# Reading an antibody interface on a Thermoplasma protein

The binder covers a mostly helical surface, where acidic side chains mingle with tyrosines, amides and nonpolar residues. It belongs to the 72K mitochondrial outer membrane protein related protein from Thermoplasma, possibly a single domain of it. All structures and binding outcomes here are computed, not measured.

Target sequence: MEEFTKAIEIIPDDPDLYHNRGMAYYSMKKYEEAIKDLKKSISLDASQPDYHNVLGSVYEDMGLVDKAIQEFTAAIKIENDIPDYYYNRGNAYWKKGDVDKALEDYSKAADLDSTDQIFVYKKYEALMNLGRLNEALATIEKAIKIVPANYNYLLMKADVLIRMGRKEEASEVIEEVEKLDPGNQEAERLRKMIMQGDPVR

Starting antibody Fv: VH: EVQLVESGGGLVQPGGSLRLSCAASGFSLSSYDMHWVRQAPGKGLEWVAYINSKGNRKYYADSVKGRFTISADTSKNTAYLQMNSLRAEDTAVYYCARGEGKGPGSYFDYWGQGTLVTVSS VL: DIQMTQSPSSLSASVGDRVTITCRASQSIYSFLAWYQQKPGKAPKLLIYSASSLQSGVPSRFSGSRSGTDFTLTISSLQPEDFATYYCQQYLDVPLTFGQGTKVEIK

In silico complex, binder last:
């Protein structure tokens, strides 16, 4: 903290110094001080997308979801191919209850980095929440093609197939899990759910 | 043989800075994502930071955002944790750990032995 | 954030006992869960990944299981070298989070 303040006294027009001090205030949960410094960094250089992204994160932690969305959108306008900006805006939309817009942003994040399991999971969960089960299945099938040995993805595929009532296909996926991990207890649980007709969970 | 060796810990006053190093051998940092995990004396484990193998994606725990910076130098096969504005709550053994998953959602198959950071006035 | 609630916080057992440690996730995490063993003064060591998959070199007396959001680490026959603290860790989403630990003491 003190080192950033001393550096600002020497170079008072360097936007990175205010950005760094703003992040330090943010980590201390001193939100008002963080916002002041983060806004100063943007006023000195409005072309840095991460300045907006960090300010958006501060607003989200304060519960100011609409302001967070505005800042994440500003970051995306500057640099539209950073998956983390879409992931962050998606989370803000999710918190607001706008699952359709969250899905749109999670889908963009997953398109920008198709190997990241967090983006795959978030897109899948948004689709499942909306009841768009065919699209949830397609999402997880694409992830399985990229990482075939990830039996967590196979379990997610079995879950959506069970929810769709496609029990024989779910049984085939469960067999693949059992080949990769013999004696898997989640595979056994899913088999019981198929025989009982219960939803996954 | 995979090894991770942390260094750079020590005693520092509140508001001070330290840089931790994690020297990797037996694998290339260009092929694996790296994490820092800390453990306060007598306490549990807390995830701290993540960097992907390309160095262009980074995540931080809320408790350290804005104060800590993770980085890597693949030519030295070494990861770093720059810790600024240190507080008493940052007192911990700091481990570097190799991620086995794709992206920041990862379990840790190899750990260093840790380096102690003590923040005390 | 995904919270991991681990129980018990400690237990005492004799050599040869069956020991069970439980973690509960605050939401579904599928099988994105790992278990670690940590001995005093040492780094954690990976035991189990994907809830039930045994890491190479880990003795077969260790096993993991999942039922919904409840996860279990079992030591089928406790050995003297198994006294340690055990942690679960979810890796579905950031921030990555651990259970608070279970200390296993040998009588």
């Amino acid at each position: 903290m003190e080192e950033f303040t001393k550096a600002i006294e020497i170079i008072p027009d360097d936007p990175d110094l205010y950005h760094n001090r703003g992040m330090a205030y943010y980590s201390m949960k001193k939100y008002e001080e963080a916002i002041k410094d983060l806004k100063k960094s943007i006023s000195l250089d409005a072309s840095q997308p991460d300045y907006h992204n960090v300010l958006g994160s501060v607003y989200e932690d304060m519960g100011l979801v609409d302001k967070a969305i505005q800042e994440f959108t500003a970051a995306i306008k500057i640099e539209n191919d950073i998956p983390d900006y879409y992931y962050n805006r998606g989370n803000a939309y999710w918190k607001k209850g706008d699952v359709d817009k969250a899905l749109e942003d999670y889908s963009k994040a997953a398109d920008l980095d198709s190997t990241d399991q967090i983006f795959v999971y978030k897109k899948y969960e948004a689709l499942m929440n909306l009841g768009r089960l065919n699209e949830a299945l397609a999402t997880i099938e694409k992830a399985i093609k990229i990482v075939p040995a990830n039996y967590n993805y196979l379990l997610m595929k079995a879950d959506v197939l069970i929810r769709m009532g496609r029990k024989e296909e779910a049984s085939e996926v469960i067999e693949e899990v059992e080949k990769l991990d013999p004696g898997n207890q989640e595979a056994e649980r899913l088999r019981k759910m198929i025989m009982q007709g219960d939803p996954v969970r | 043989e995979v090894q991770l060796v942390e260094s750079g810990g020590g005693l520092v006053q509140p508001g001070g800075s330290l840089r931790l190093s994690c020297a990797a051998s037996g694998f290339s940092l260009s092929s694996y994502d790296m994490h820092w995990v800390r453990q306060a004396p007598g306490k549990g484990l807390e995830w701290v930071a993540y960097i992907n193998s390309k160095g262009n994606r980074k995540y931080y725990a809320d408790s350290v955002k804005g104060r800590f910076t993770i980085s890597a130098d693949t030519s030295k096969n070494t990861a770093y944790l720059q810790m600024n504005s240190l507080r008493a709550e940052d007192t911990a053994v700091y481990y570097c750990a190799r991620g086995e998953g794709k992206g920041p959602g990862s379990y840790f198959d190899y750990w260093g032995q840790g380096t102690l950071v003590t923040v005390s006035s | 954030d995904i919270q991991m609630t681990q129980s018990p916080s400690s237990l005492s057992a004799s050599v040869g006992d069956r020991v069970t440690i439980t973690c509960r996730a605050s939401q579904s995490i599928y099988s994105f869960l790992a278990w670690y063993q940590q001995k005093p003064g040492k780094a954690p060591k990976l035991l189990i990944y994907s809830a039930s998959s045994l890491q190479s070199g880990v003795p077969s007396r260790f096993s993991g299981s999942r039922s919904g959001t409840d996860f279990t680490l079992t030591i089928s026959s406790l050995q003297p070298e198994d006294f340690a603290t055990y942690y679960c860790q979810q890796y579905l989403d950031v921030p990555l989070t651990f259970g608070q630990g279970t200390k296993v003491e040998i009588k």

Binder residues carry H: for the heavy chain or L: for the light, numbered sequentially along each chain. Unprefixed residues are the target's. Each design is made from, and compared with, the template, meaning the best design so far.

## L:S50K/L:V94Y

Suppose we could order L:S50K/L:V94Y: would it bind better or worse than the template? Far worse, by prediction, with no reliable placement on the target.

In the template, L:Ser50 of CDR-L2 rests against Tyr151 and shares a backbone hydrogen bond with it, while L:Val94 of CDR-L3 only grazes Tyr87 and Ile118. Both replacements are larger, so crowding is plausible, but either could be responsible.

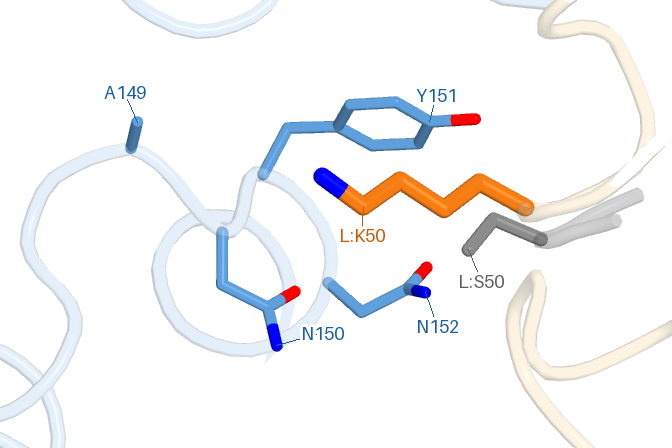
L:S50K beside Asn150, Tyr151 and Asn152, with the old side chain gray, the new one orange and target residues blue. These views use one predicted model apiece and draw its polar contacts as dashes; the text goes by what most predictions agree on, which may be fewer bonds.

## L:S53F/L:Y91L

What is the net effect of L:S53F/L:Y91L? Essentially none on predicted binding.

In CDR-L2, L:Phe53 trades serine's hydrogen bond to Tyr151 for packing against Tyr151, Leu180 and Asp181. In CDR-L3, L:Leu91 loses its predecessor's backbone hydrogen bond to Gln117. Elsewhere, a hydrogen bond to Glu186 appears, while those to Glu125, Asn184 and Gln185 disappear. Gains and losses may cancel, and the template stays.

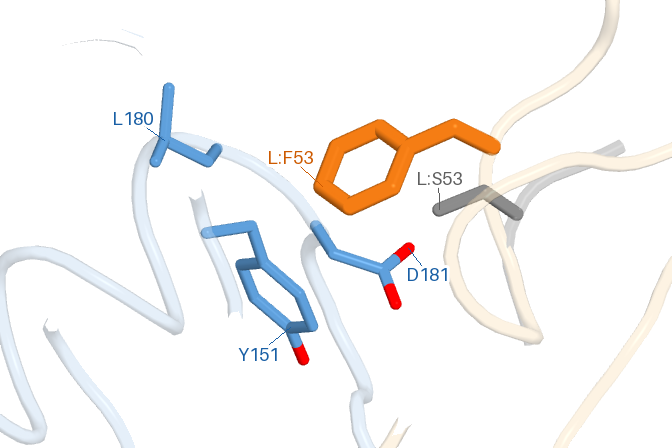
L:S53F with Tyr151, Leu180 and Asp181.

## L:Y30E

Would L:Y30E be a step backward? Yes, a long one: predicted binding falls and the docking becomes uncertain.

L:Tyr30, in CDR-L1, lies against Tyr121 and Met156 and hydrogen-bonds to Glu125. Glutamate removes the ring and brings negative charge toward an acidic partner, probably harming both packing and electrostatics.

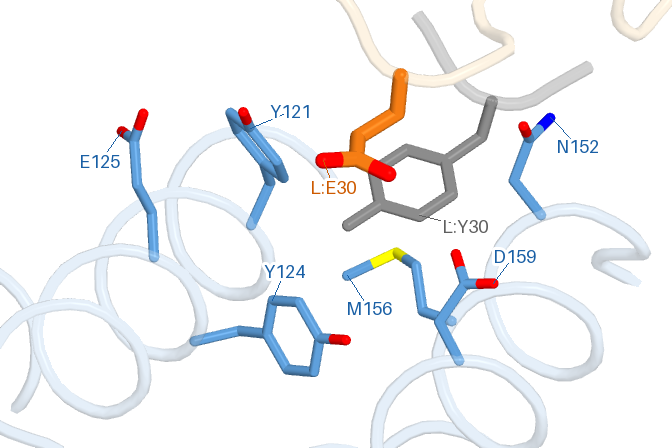
L:Y30E among Tyr121, Glu125, Met156 and Asp159.

## L:Y30L/L:F32L

Is there a binding penalty from L:Y30L/L:F32L? Yes, a heavy predicted penalty, and no trustworthy complex.

L:Phe32, also in CDR-L1, packs against Gln117 and Asn152. Leucines keep both positions nonpolar but supply neither flat rings nor a hydroxyl. Hydrophobicity alone seems insufficient for this pair.

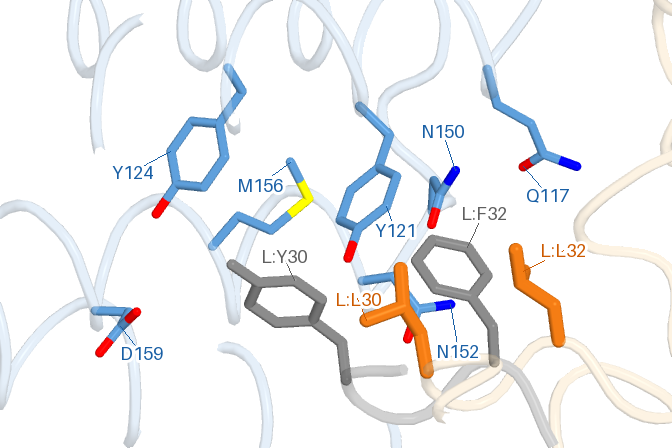
L:Y30L/L:F32L near Gln117, Tyr121, Asn152 and Met156.

## L:Y30N/L:F32T

How should we characterise L:Y30N/L:F32T? As strongly unfavourable to predicted binding, leaving the arrangement unresolved.

Asparagine and threonine can form hydrogen bonds, but they are short. They probably cannot fill the space the two rings occupy between Gln117, Tyr121, Asn152 and Met156. Their individual effects remain unknown.

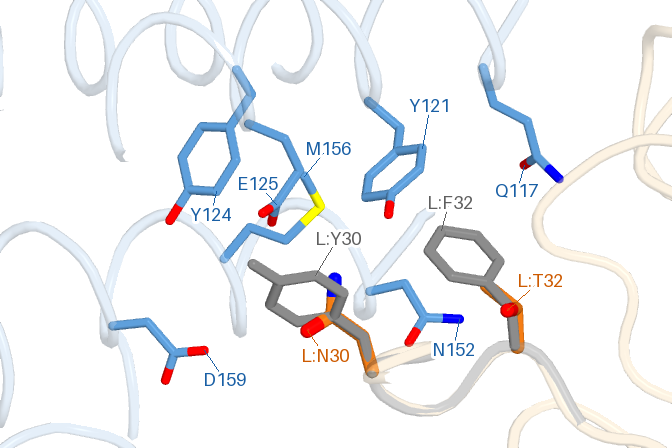
L:Y30N/L:F32T laid onto the template's pose, with Gln117, Tyr121, Glu125, Asn152 and Met156.

## L:F32E

Would an order for L:F32E bring us a better or worse binder? A much worse one is expected, with no dependable binding geometry.

This time position 32 changes alone. Glutamate gives up the ring's packing against Gln117 and Asn152, and these neutral amides offer no countercharge to repay the likely cost of burying a carboxylate.

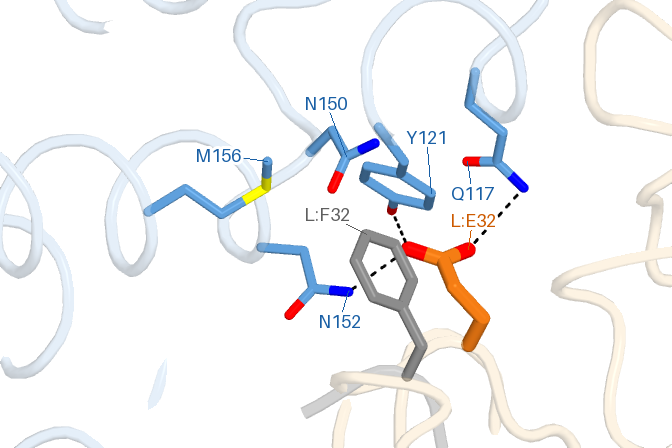
L:F32E near Gln117, Tyr121, Asn152 and Met156.

## H:G105H/L:S28I

What does H:G105H/L:S28I amount to overall? A large net loss in computed binding, without a convincing fit.

H:Gly105, in CDR-H3, shares a backbone hydrogen bond with Gln117, whereas L:Ser28 in CDR-L1 has no consistent target contact. Glycine permits close approaches and unusual backbone angles, making histidine the likelier culprit, although isoleucine is not cleared.

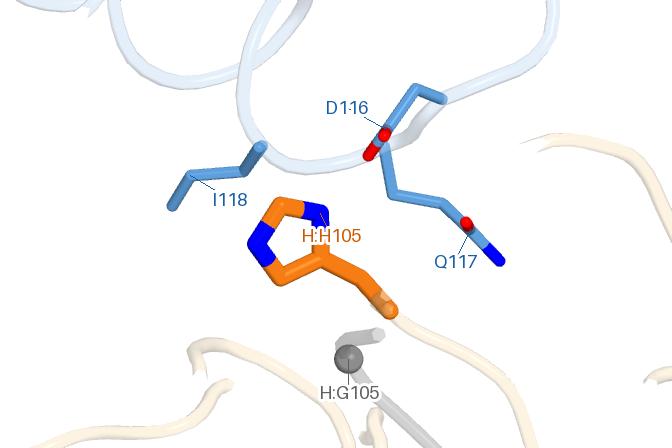
H:G105H beside Asp116, Gln117 and Ile118.

## L:Y30F

Does L:Y30F set us back? Yes, predicted binding worsens sharply, and the binder's position is left in doubt.

Phenylalanine keeps the ring that meets Tyr121 and Met156, removing only the hydroxyl that reaches Glu125. That hydroxyl therefore seems important. Yet L:S53F/L:Y91L loses the Glu125 bond with no net predicted cost, so this particular pairing cannot be the whole explanation.

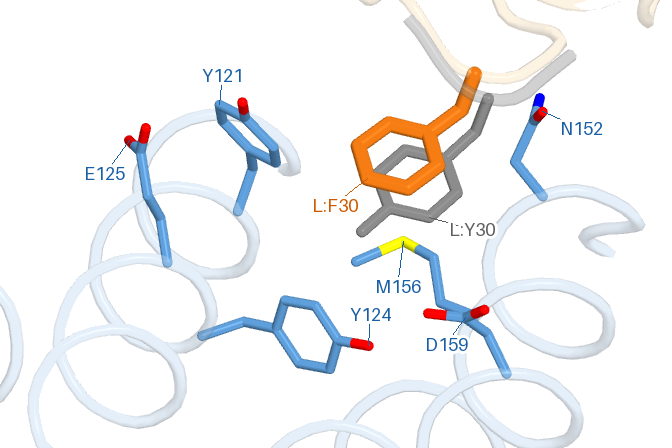
L:Y30F among Tyr121, Glu125, Met156 and Asp159.

## H:R57L

Does H:R57L carry a penalty? Yes, a severe one in the prediction, which yields no credible docking.

H:Arg57, in CDR-H2, forms salt bridges with Asp84, Asp113 and Asp116 and packs against Phe119. Leucine might preserve some packing, but it cannot balance clustered carboxylates. Lost charge pairing is the likely cause.

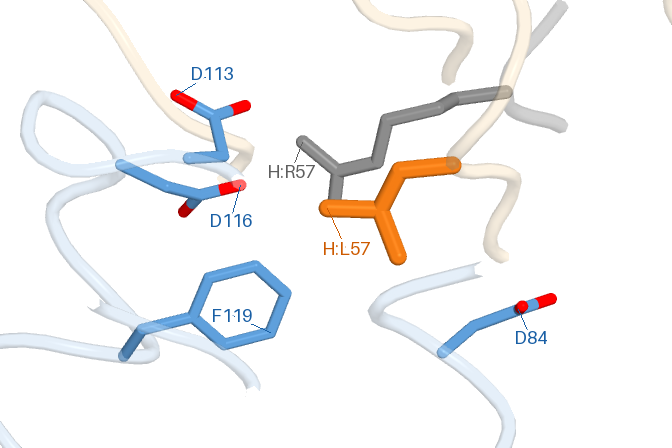
H:R57L with Asp84, Asp113, Asp116 and Phe119.

## H:K102M/L:F32S

How would you describe the effect of H:K102M/L:F32S? Very unfavourable: modelled binding suffers and the complex is poorly defined.

H:Lys102, in CDR-H3, leans on Thr115, and methionine offers similar length without the charge. Serine strips away the ring facing Gln117 and Asn152. That loss could suffice, so we learn little about methionine.

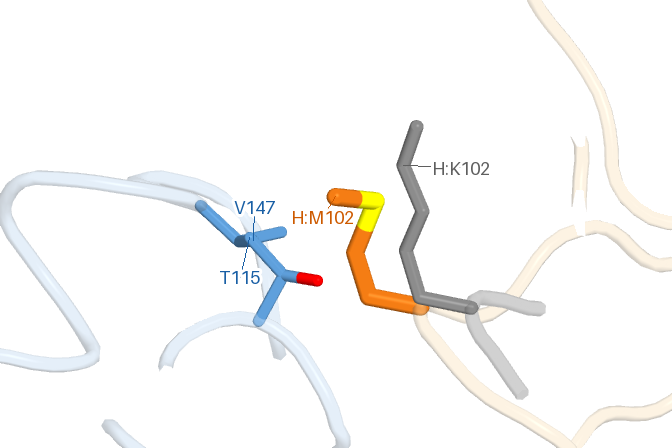
H:K102M near Thr115 and Val147.

## H:G103N/H:G105R

If we order H:G103N/H:G105R, should we expect better or worse binding? Far worse is the prediction, with no reliable orientation.

H:Gly103 only brushes Asp116, while H:Gly105 bonds to Gln117. Adding side chains at both may distort or crowd CDR-H3, despite arginine's attraction to acids. Neither replacement of H:Gly105 is tested alone, so its need for glycine remains an inference.

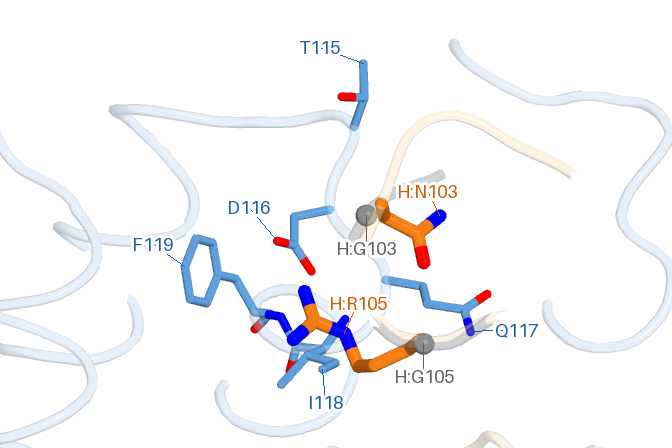
H:G103N/H:G105R laid onto the template's pose, beside Thr115, Asp116, Gln117 and Ile118.

## H:Y59L/H:K102Q

Where does the balance fall for H:Y59L/H:K102Q? On a net gain in predicted binding, making this the new template.

In CDR-H2, H:Leu59 gives up tyrosine's hydrogen bond and most of its contact with Asp84. H:Gln102 exchanges lysine's Thr115 contact for packing on Val147 and a backbone-to-backbone hydrogen bond with Gln117. Elsewhere, H:Lys65 loses its bond to Ser27, and H:Pro104 its packing on Ile118. A neutral amide may let CDR-H3 settle better, but the gain belongs to the pair.

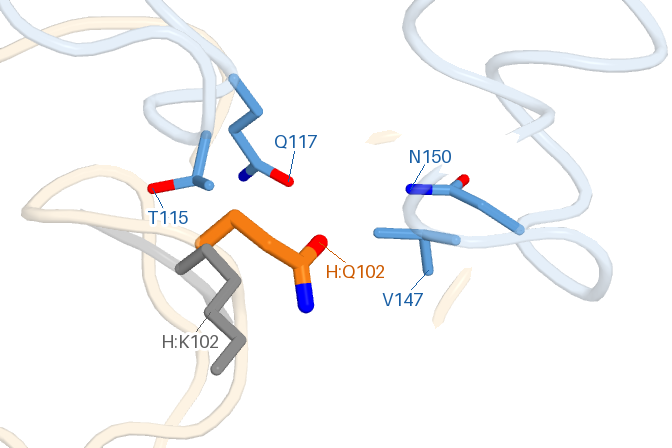
H:K102Q with Thr115, Gln117, Val147 and Asn150.

## L:F32W

Is L:F32W a step backward? No, it is a predicted step forward, and it becomes the template.

Tryptophan keeps phenylalanine's packing against Gln117 and Asn152, extends it to Tyr153 and Met156, and adds a hydrogen bond to Gln117. Neighbouring L:Tyr30 gains packing on Leu155 and a hydrogen bond to Asp159. A broader ring with an NH donor appears to suit this partly polar site, consistent with the losses in every design that removes the ring.

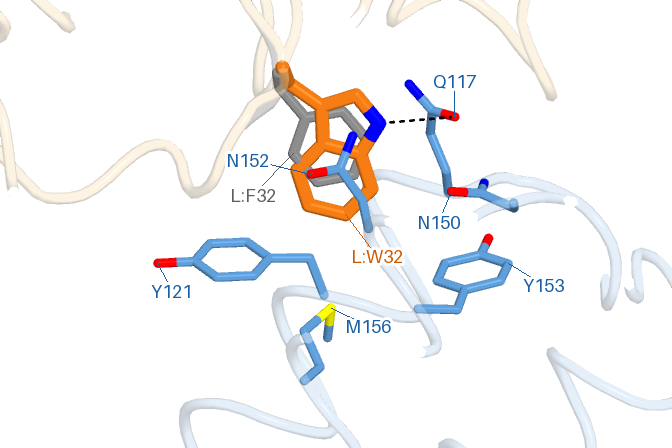
L:F32W among Gln117, Asn152, Tyr153 and Met156.

## H:L59Y/L:S31H

Is there a price for H:L59Y/L:S31H? None; it brings a bonus in predicted binding and is carried forward.

Restoring H:Tyr59 recovers the hydrogen bond to Asp84. In CDR-L1, L:His31 keeps serine's backbone bond to Asn152 and adds packing against Leu155 and Glu186. Other contacts shift too: L:Ser28 gains a hydrogen bond to Tyr121, while H:Arg57 loses its packing on Phe119 and L:Ser50 its backbone bond to Tyr151. Either substitution, or both, could explain the improvement.

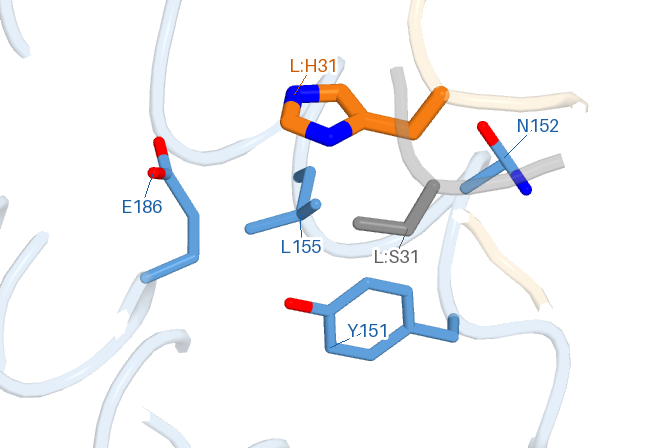
L:S31H with Tyr151, Asn152, Leu155 and Glu186.

## What the target wants

This last template is the best design overall, with a confidently modelled interface and far better predicted binding than the start. It retains H:K102Q, L:S31H and L:F32W.

Final sequence: VH: EVQLVESGGGLVQPGGSLRLSCAASGFSLSSYDMHWVRQAPGKGLEWVAYINSKGNRKYYADSVKGRFTISADTSKNTAYLQMNSLRAEDTAVYYCARGEGQGPGSYFDYWGQGTLVTVSS VL: DIQMTQSPSSLSASVGDRVTITCRASQSIYHWLAWYQQKPGKAPKLLIYSASSLQSGVPSRFSGSRSGTDFTLTISSLQPEDFATYYCQQYLDVPLTFGQGTKVEIK

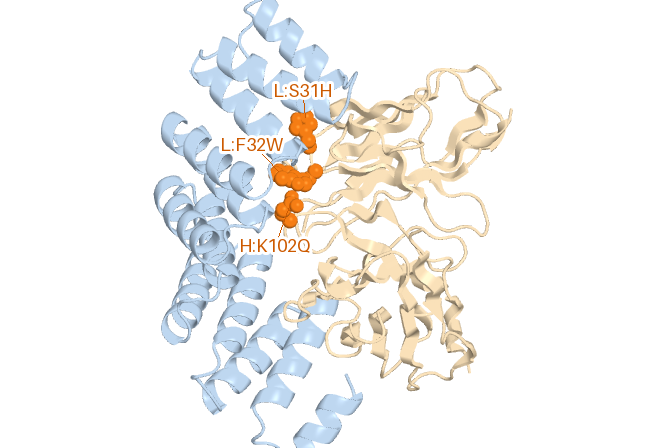
The final complex, with the target pale blue, the binder pale orange and side chains that differ from the start as orange spheres.

The predictions favor large aromatic side chains that also hydrogen-bond in CDR-L1. L:Tyr30 covers Tyr121, Leu155 and Met156 while bonding to Asp159, and L:Trp32 spans Gln117, Tyr121, Asn152, Tyr153 and Met156. They also favor the positive charge of H:Arg57, finally paired with Asp113 and Asp116.

Gln117 is a hub, hydrogen-bonded by L:Trp32 and through backbone contacts with H:Gln102, H:Gly105, L:Tyr91 and L:Leu92. With less certainty, since none is tested alone, the predictions support glutamine at H:102, histidine at L:31, tyrosine at H:59 and keeping the CDR-H3 glycines.

They argue against acidic or smaller side chains at L:30 and L:32, removing the L:Tyr30 hydroxyl, putting a nonpolar residue at H:57, and enlarging L:Ser50 and L:Val94 together.